# An antibody Fv against a C2 domain protein from Adineta steineri

A histidine on a short helix marks this site on a C2 domain-containing protein from Adineta steineri. Light-chain loops of an antibody Fv gather around it, while the heavy chain covers neighbouring strands that mix hydrophobic and charged side chains. All structures and binding effects described here are computed, and none is measured.

Target sequence: MPTGTLEVIIAEGRRLKDKDTVGQSDPYVEIYLHHKYKQRTTTIQNTNDPVWNERFTFNLHPKDDTIHFDVYDSDVGGKDAIGNGKVKLKHVFDDGKFDDWVKLPAHLGLSNHGDIHVIMTFTPS

Starting Fv: VH: QVQLVQSGAEVKKPGSSVKVSCKASGGTYIYHIDSWVRQAPGQGLEYLGWIVAVFGTTKYNEKFKGRVTITADKSTSTAYMELSSLRSEDTAVYYCAREEPDRDSGGILAYWGQGTMVTVSS VL: DVVMTQSPLSLPVTLGQPASISCRSSQSLELDEDDQLLYWFQQRPGQSPRRLIYKASNRASGVPDRFSGSGSGTDFTLKISRVEAEDVGVYYCMQSIKGPSTFGQGTKLEIK

Co-folded model of the target and the binder:
Amino acid sequence: MPTGTLEVIIAEGRRLKDKDTVGQSDPYVEIYLHHKYKQRTTTIQNTNDPVWNERFTFNLHPKDDTIHFDVYDSDVGGKDAIGNGKVKLKHVFDDGKFDDWVKLPAHLGLSNHGDIHVIMTFTPS
Amino acid sequence: QVQLVQSGAEVKKPGSSVKVSCKASGGTYIYHIDSWVRQAPGQGLEYLGWIVAVFGTTKYNEKFKGRVTITADKSTSTAYMELSSLRSEDTAVYYCAREEPDRDSGGILAYWGQGTMVTVSS
Amino acid sequence: DVVMTQSPLSLPVTLGQPASISCRSSQSLELDEDDQLLYWFQQRPGQSPRRLIYKASNRASGVPDRFSGSGSGTDFTLKISRVEAEDVGVYYCMQSIKGPSTFGQGTKLEIK
């Protein structure tokens, strides 16, 4: 497992709403390698197509093999995500970069509830 | 729609350097990745390297160890590729290409410049 | 580096007939059980390459539906259901699973 630095941009989201809700969300993204140590974007009010353009830095430890992106609507009571995305880091290590839309499978559902555009680069230490 | 326009053809002597520019227009996406690919006459495509402009992070094909430098100028939306210590086998068309995700796809090499012919001869 | 091998390298085709191009990689191009990081490009005479297919089977915007891609793992195919005169050119497969990205040797499609 390589060590180093992972730079992450959470650029934007699209179509971020629960199938069962009406109207606009107040979305934000939690980003983590381990559930105990999360970073998050700001909340963008009243949109299902937020633009964040927010940068995060993670130090990679030997166990880290997956990065998680949990999207929440801050307007909704409870802590259920709009969707949960993930990217396996092996490809980011092997290619050095990632630039794609990360799909957000619905919690309890079979269809995606939108996606987020994520850019990552890996710098070995 | 992004358009990539490259600098004009160049004729160079062995041992010199060439710097090719690639100016983007029509794009609003700031986290793009600019890639460089070359094609020797009658030959296939060969990847040189890439830059993520916002991070300044680069990665080069090890085949070109130390001879390729890729840079970007965000203020002019222009990427540059410099190849040093030129040899006759570096004669090729050099392309820039851009990775920008479109609505439903990954963006790898989605947009290409017109190419820049670099001829290395004595 | 991942080696990409195309066959055939030369493909003469009669107008209106199907064409098929094979691409084999030296290692699996599968990412996360869903995506195949295999791309097809077309280069018409005197032109820059143009992306035809991304992630093995998805047509890029503006690409006619007579072009289709298939395959997984290490074996991939580009098909043209009815070749037209404008399809003349060289076709390249490319992988992006491991840097540096590498291309096949190219397949030259000609009308006979």

Numbering runs sequentially along each chain, without an antibody numbering scheme. Each candidate is built on the running best and compared with it.

## CDR-H3 and the light-chain loops

Heavy P101R, in CDR-H3, is predicted to strengthen binding. Proline rests against target Asp99 and His117, and arginine keeps both contacts while adding a salt bridge to Asp99. Pairing with this acidic stretch of strand probably explains the gain, and the replacement is carried forward.

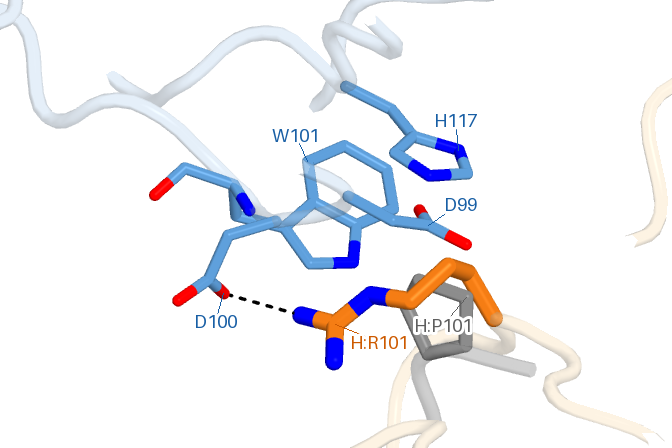
Heavy P101R beside target Asp99, Asp100, Trp101 and His117, with the old side chain gray, the new one orange and target residues blue. These views use one predicted model apiece and draw its polar contacts as dashes; the description keeps to bonds found in a majority of the models.

Light K98G with light G99R, both in CDR-L3, ranks far lower. Light Lys98 lies against target Asp94, a contact that glycine gives up. Light Gly99 hydrogen-bonds through its backbone to target Asp94 and Asp95, whereas arginine only leans on Asp95. Two heavy-chain contacts, to target Asn53 and Thr121, also disappear. The loop may need glycine's conformational freedom at position 99, though either replacement could be responsible.

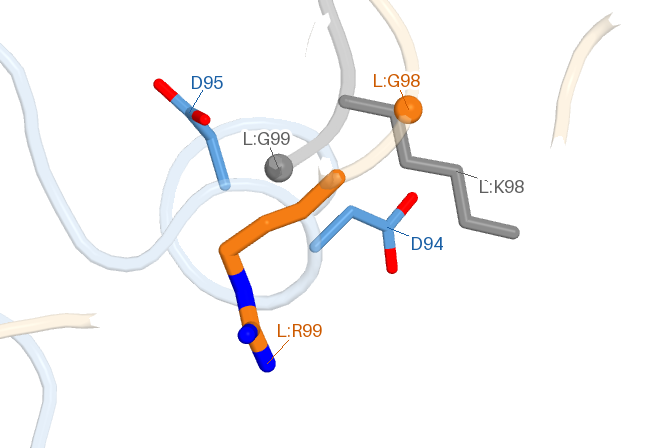
Light K98G and G99R beside target Asp94 and Asp95.

Predicted binding is reduced by heavy R101H together with light S96H. Heavy His101 still touches target Asp99 and His117 and adds a backbone hydrogen bond to target Trp101, but the salt bridge is gone, as is the bond from heavy Arg103 to target Arg14. Light His96 keeps its backbone bond to target His91, the helix histidine, and gains a hydrogen bond to target Asp95. The new bonds apparently do not repay the losses.

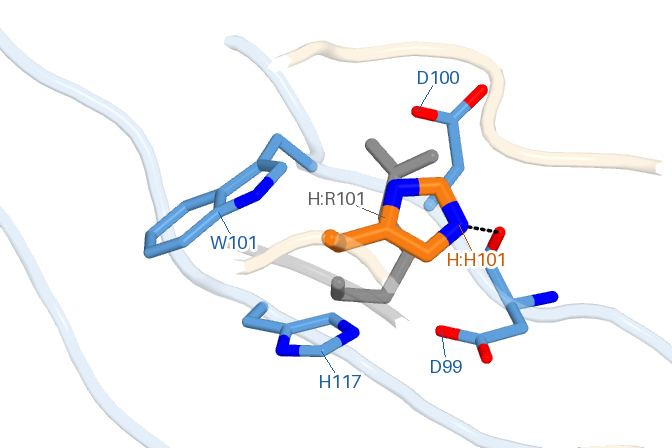
Heavy R101H among target Asp99, Asp100, Trp101 and His117.

Light E30L leaves predicted binding essentially unchanged. Neither side chain at this CDR-L1 position has a lasting contact with the target, which fits the indifference to charge. Light Lys98 loses its contact with target Asp94 at no evident cost. The running best keeps glutamate.

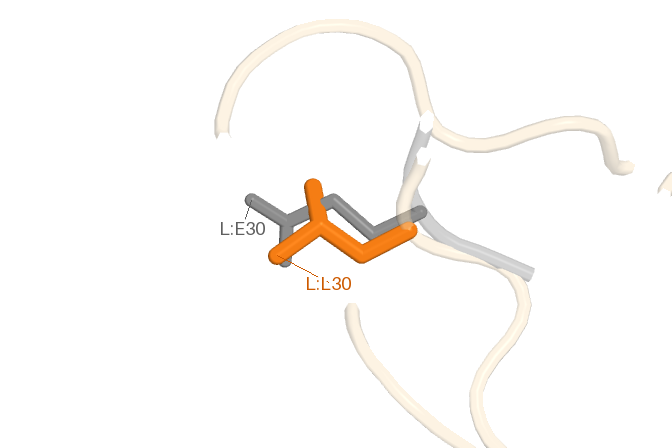
Light E30L, with no target residue near enough to draw.

## The strand face and its borders

The candidate with heavy Y31I and heavy F55K ranks far worse. In the running best, heavy Tyr31 covers target Ile9, Asn53 and Ile119 and bonds to the Asn53 backbone, while heavy Phe55 lies across target Glu7, Ile9, Arg55 and Thr121. The candidate cannot be placed reliably, so its contacts are unknown. Removing both rings and bringing a charge to a partly hydrophobic face is a plausible cause.

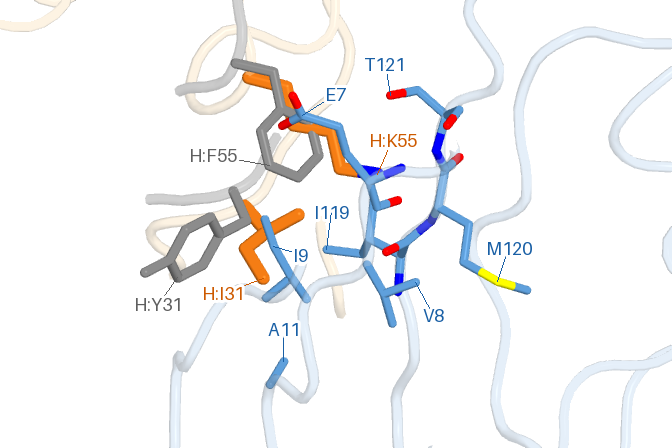
Heavy Y31I and F55K laid onto the earlier pose, near target Glu7, Ile9, Ala11, Ile119 and Thr121.

Light L37I is predicted to weaken binding. Leucine in CDR-L1 sits against target His91, and isoleucine hardly reaches it. The two are equal in size, so moving the branch closer to the backbone probably spoils the fit against the ring.

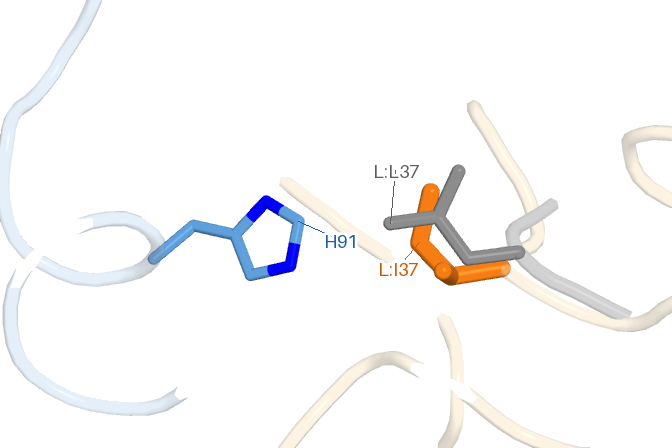
Light L37I next to target His91.

With heavy R103D, predicted binding is greatly reduced. This CDR-H3 arginine forms a salt bridge with target Asp49 and both touches and backbone-bonds to target Arg14, despite the like charges of target Arg14 and Arg15. Aspartate might seem a better partner for those two, yet it yields no dependable binding geometry. Exchanging attraction to Asp49 for repulsion may be the larger effect.

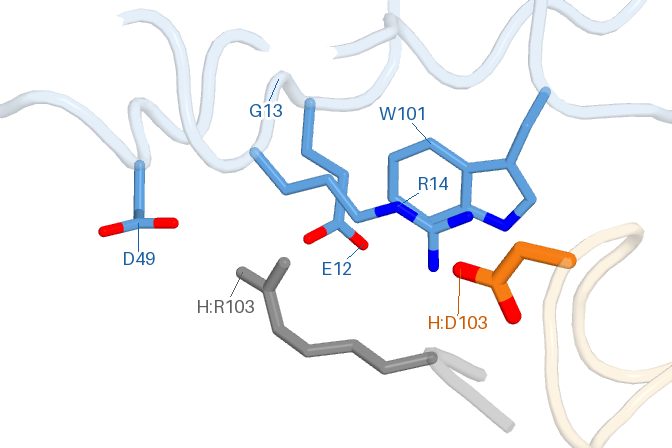
Heavy R103D superimposed on the earlier pose, with target Glu12, Gly13, Arg14, Asp49 and Trp101.

Light L31W combined with light G99R ranks lower. Tryptophan extends the leucine's contact with target His91 to target Val87 and Lys88. Arginine again trades the backbone bonds to target Asp94 and Asp95 for simple contact with Asp95. Both candidates carrying G99R fall behind, which casts suspicion on it, but the tryptophan's own effect remains unresolved.

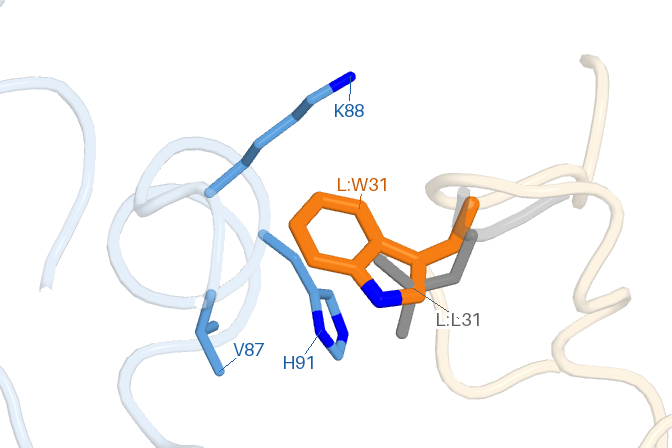
Light L31W beside target Val87, Lys88 and His91.

## CDR-H2 and the surrounding loops

Heavy G56D ranks about level with the running best. Neither residue engages the target steadily. Heavy Tyr31 picks up target Ala11, and heavy Phe55 picks up target Ile119 and Met120, but this extra packing brings no clear benefit. Glycine stays.

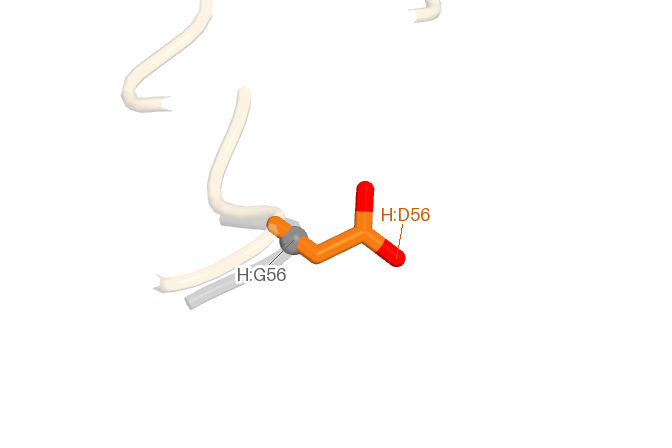
Heavy G56D, with no target residue within drawing range.

Predicted binding is also about unchanged with heavy T57S. Serine keeps the threonine's contact with target Thr121 and adds a hydrogen bond to it. Heavy Phe55 gains target Ile119 and Met120, while heavy Tyr31 loses its bond to the backbone of target Asn53. These shifts may cancel, and threonine is retained.

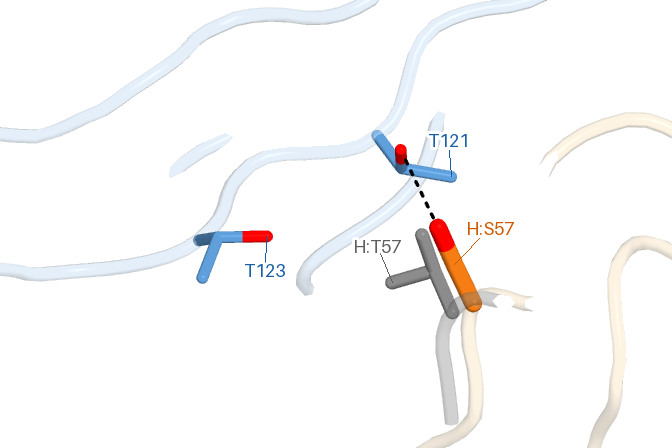
Heavy T57S near target Thr121 and Thr123.

Heavy K59E is predicted to weaken binding sharply. Lysine only grazes target Phe93, Asp95 and Gly96, and the glutamate candidate has no trustworthy placement. Such faint contacts do not explain so large a drop. Electrostatics might, since the reversal puts a negative charge near the acidic end of the target helix.

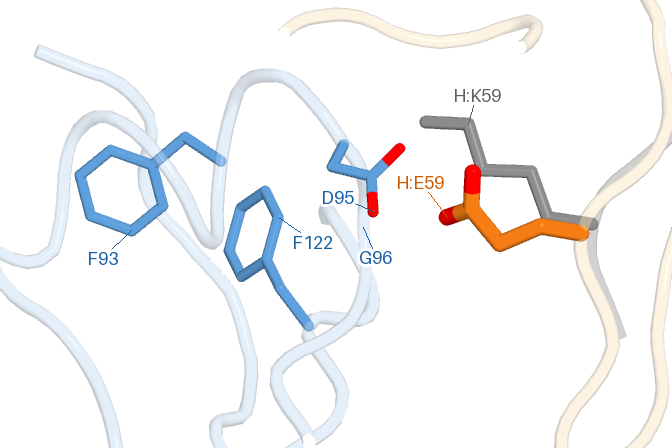
Heavy K59E overlaid on the earlier pose, with target Phe93, Asp95, Gly96 and Phe122.

Heavy V52N paired with heavy F55H ranks far lower. Valine and phenylalanine both meet target Thr121, and the ring also spans target Glu7, Ile9 and Arg55. The polar pair gives no convincing model of the complex, perhaps because burying these groups costs more than their hydrogen bonds can return. As before, heavy Phe55 changes alongside another residue, so its share is uncertain.

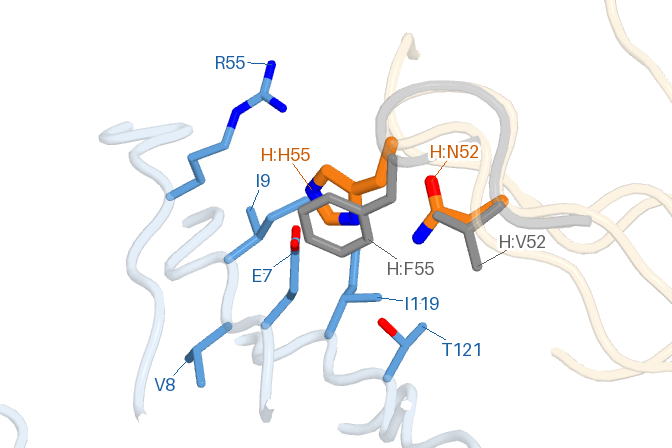
Heavy V52N and F55H laid onto the earlier pose, near target Glu7, Ile9, Arg55, Ile119 and Thr121.

Heavy W50Y paired with light D35T ranks far higher. Tryptophan contacts target Gly96, Lys97 and Thr121; tyrosine keeps Lys97 and hydrogen-bonds to the backbone of target Asp95. Light Asp35 sits close to the like charge of target Asp100, and threonine removes that pairing without forming a stable contact. Heavy Val52 also shifts from target Thr121 to Lys97, while heavy Tyr31 gains target Ala11 and bonds to the side chain of target Asn53 instead of its backbone. The new hydrogen bond and the relieved repulsion may both contribute, and both replacements are carried forward.

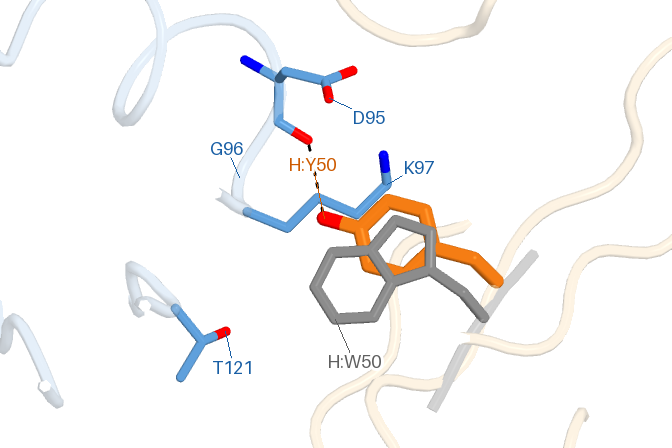
Heavy W50Y among target Asp95, Gly96, Lys97 and Thr121.

Predicted binding is improved by heavy D102R, in CDR-H3. Aspartate has no persistent partner in the running best, whereas arginine forms a salt bridge with target Glu12, probably helped by its length as well as its charge. Heavy Tyr29 also gains a hydrogen bond to that glutamate, and heavy Ile33 settles against target Asp99. The replacement is kept.

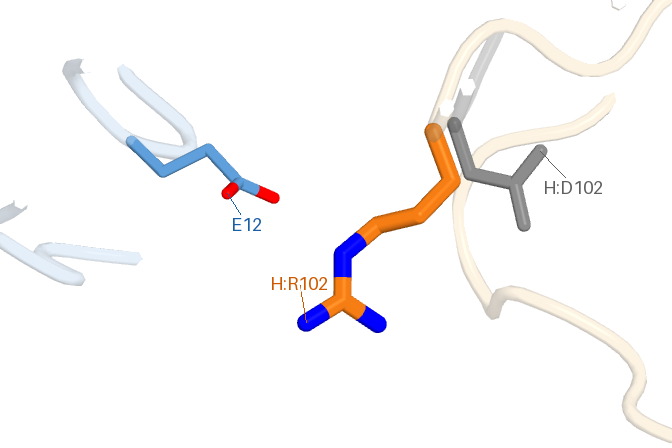
Heavy D102R beside target Glu12.

## The whole interface

The best design of the series carries heavy W50Y, P101R and D102R with light D35T. It ranks far better than the start, and its interface is predicted with confidence.

Final Fv: VH: QVQLVQSGAEVKKPGSSVKVSCKASGGTYIYHIDSWVRQAPGQGLEYLGYIVAVFGTTKYNEKFKGRVTITADKSTSTAYMELSSLRSEDTAVYYCAREERRRDSGGILAYWGQGTMVTVSS VL: DVVMTQSPLSLPVTLGQPASISCRSSQSLELDEDTQLLYWFQQRPGQSPRRLIYKASNRASGVPDRFSGSGSGTDFTLKISRVEAEDVGVYYCMQSIKGPSTFGQGTKLEIK

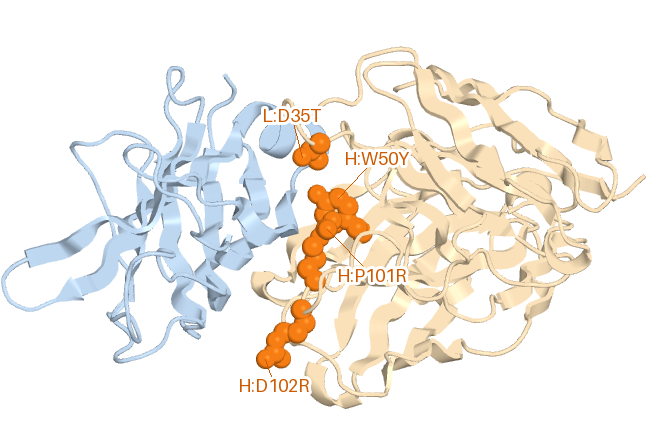
The whole final complex, with the target pale blue, the binder pale orange and side chains that differ from the start as orange spheres.

On the strand face around target Ile9 and Ile119, the predictions favor aromatic rings at heavy 31 and 55, with valine nearby at heavy 52, although this evidence comes from paired replacements. At the helix, they favor leucine at light 37 against target His91 and appear to prefer glycine at light 99, whose backbone bonds to target Asp94 and Asp95. Tyrosine at heavy 50 and neutral threonine at light 35 are favored as a pair.

Around these contacts, the predictions favor positive side chains facing the target's acids: heavy Arg101 by target Asp99 and Asp100, heavy Arg102 by target Glu12, and heavy Lys59 near the helix end. Arginine is also preferred to aspartate at heavy 103, even though it has no steady contact in the final model. Charge matching is local, since heavy Asp104 pairs with target Arg14. The changes to avoid, by these predictions, are acids at heavy 59 or 103, isoleucine at light 37, and combinations that put arginine at light 99 or polar side chains in place of the hydrophobic cover over the strands.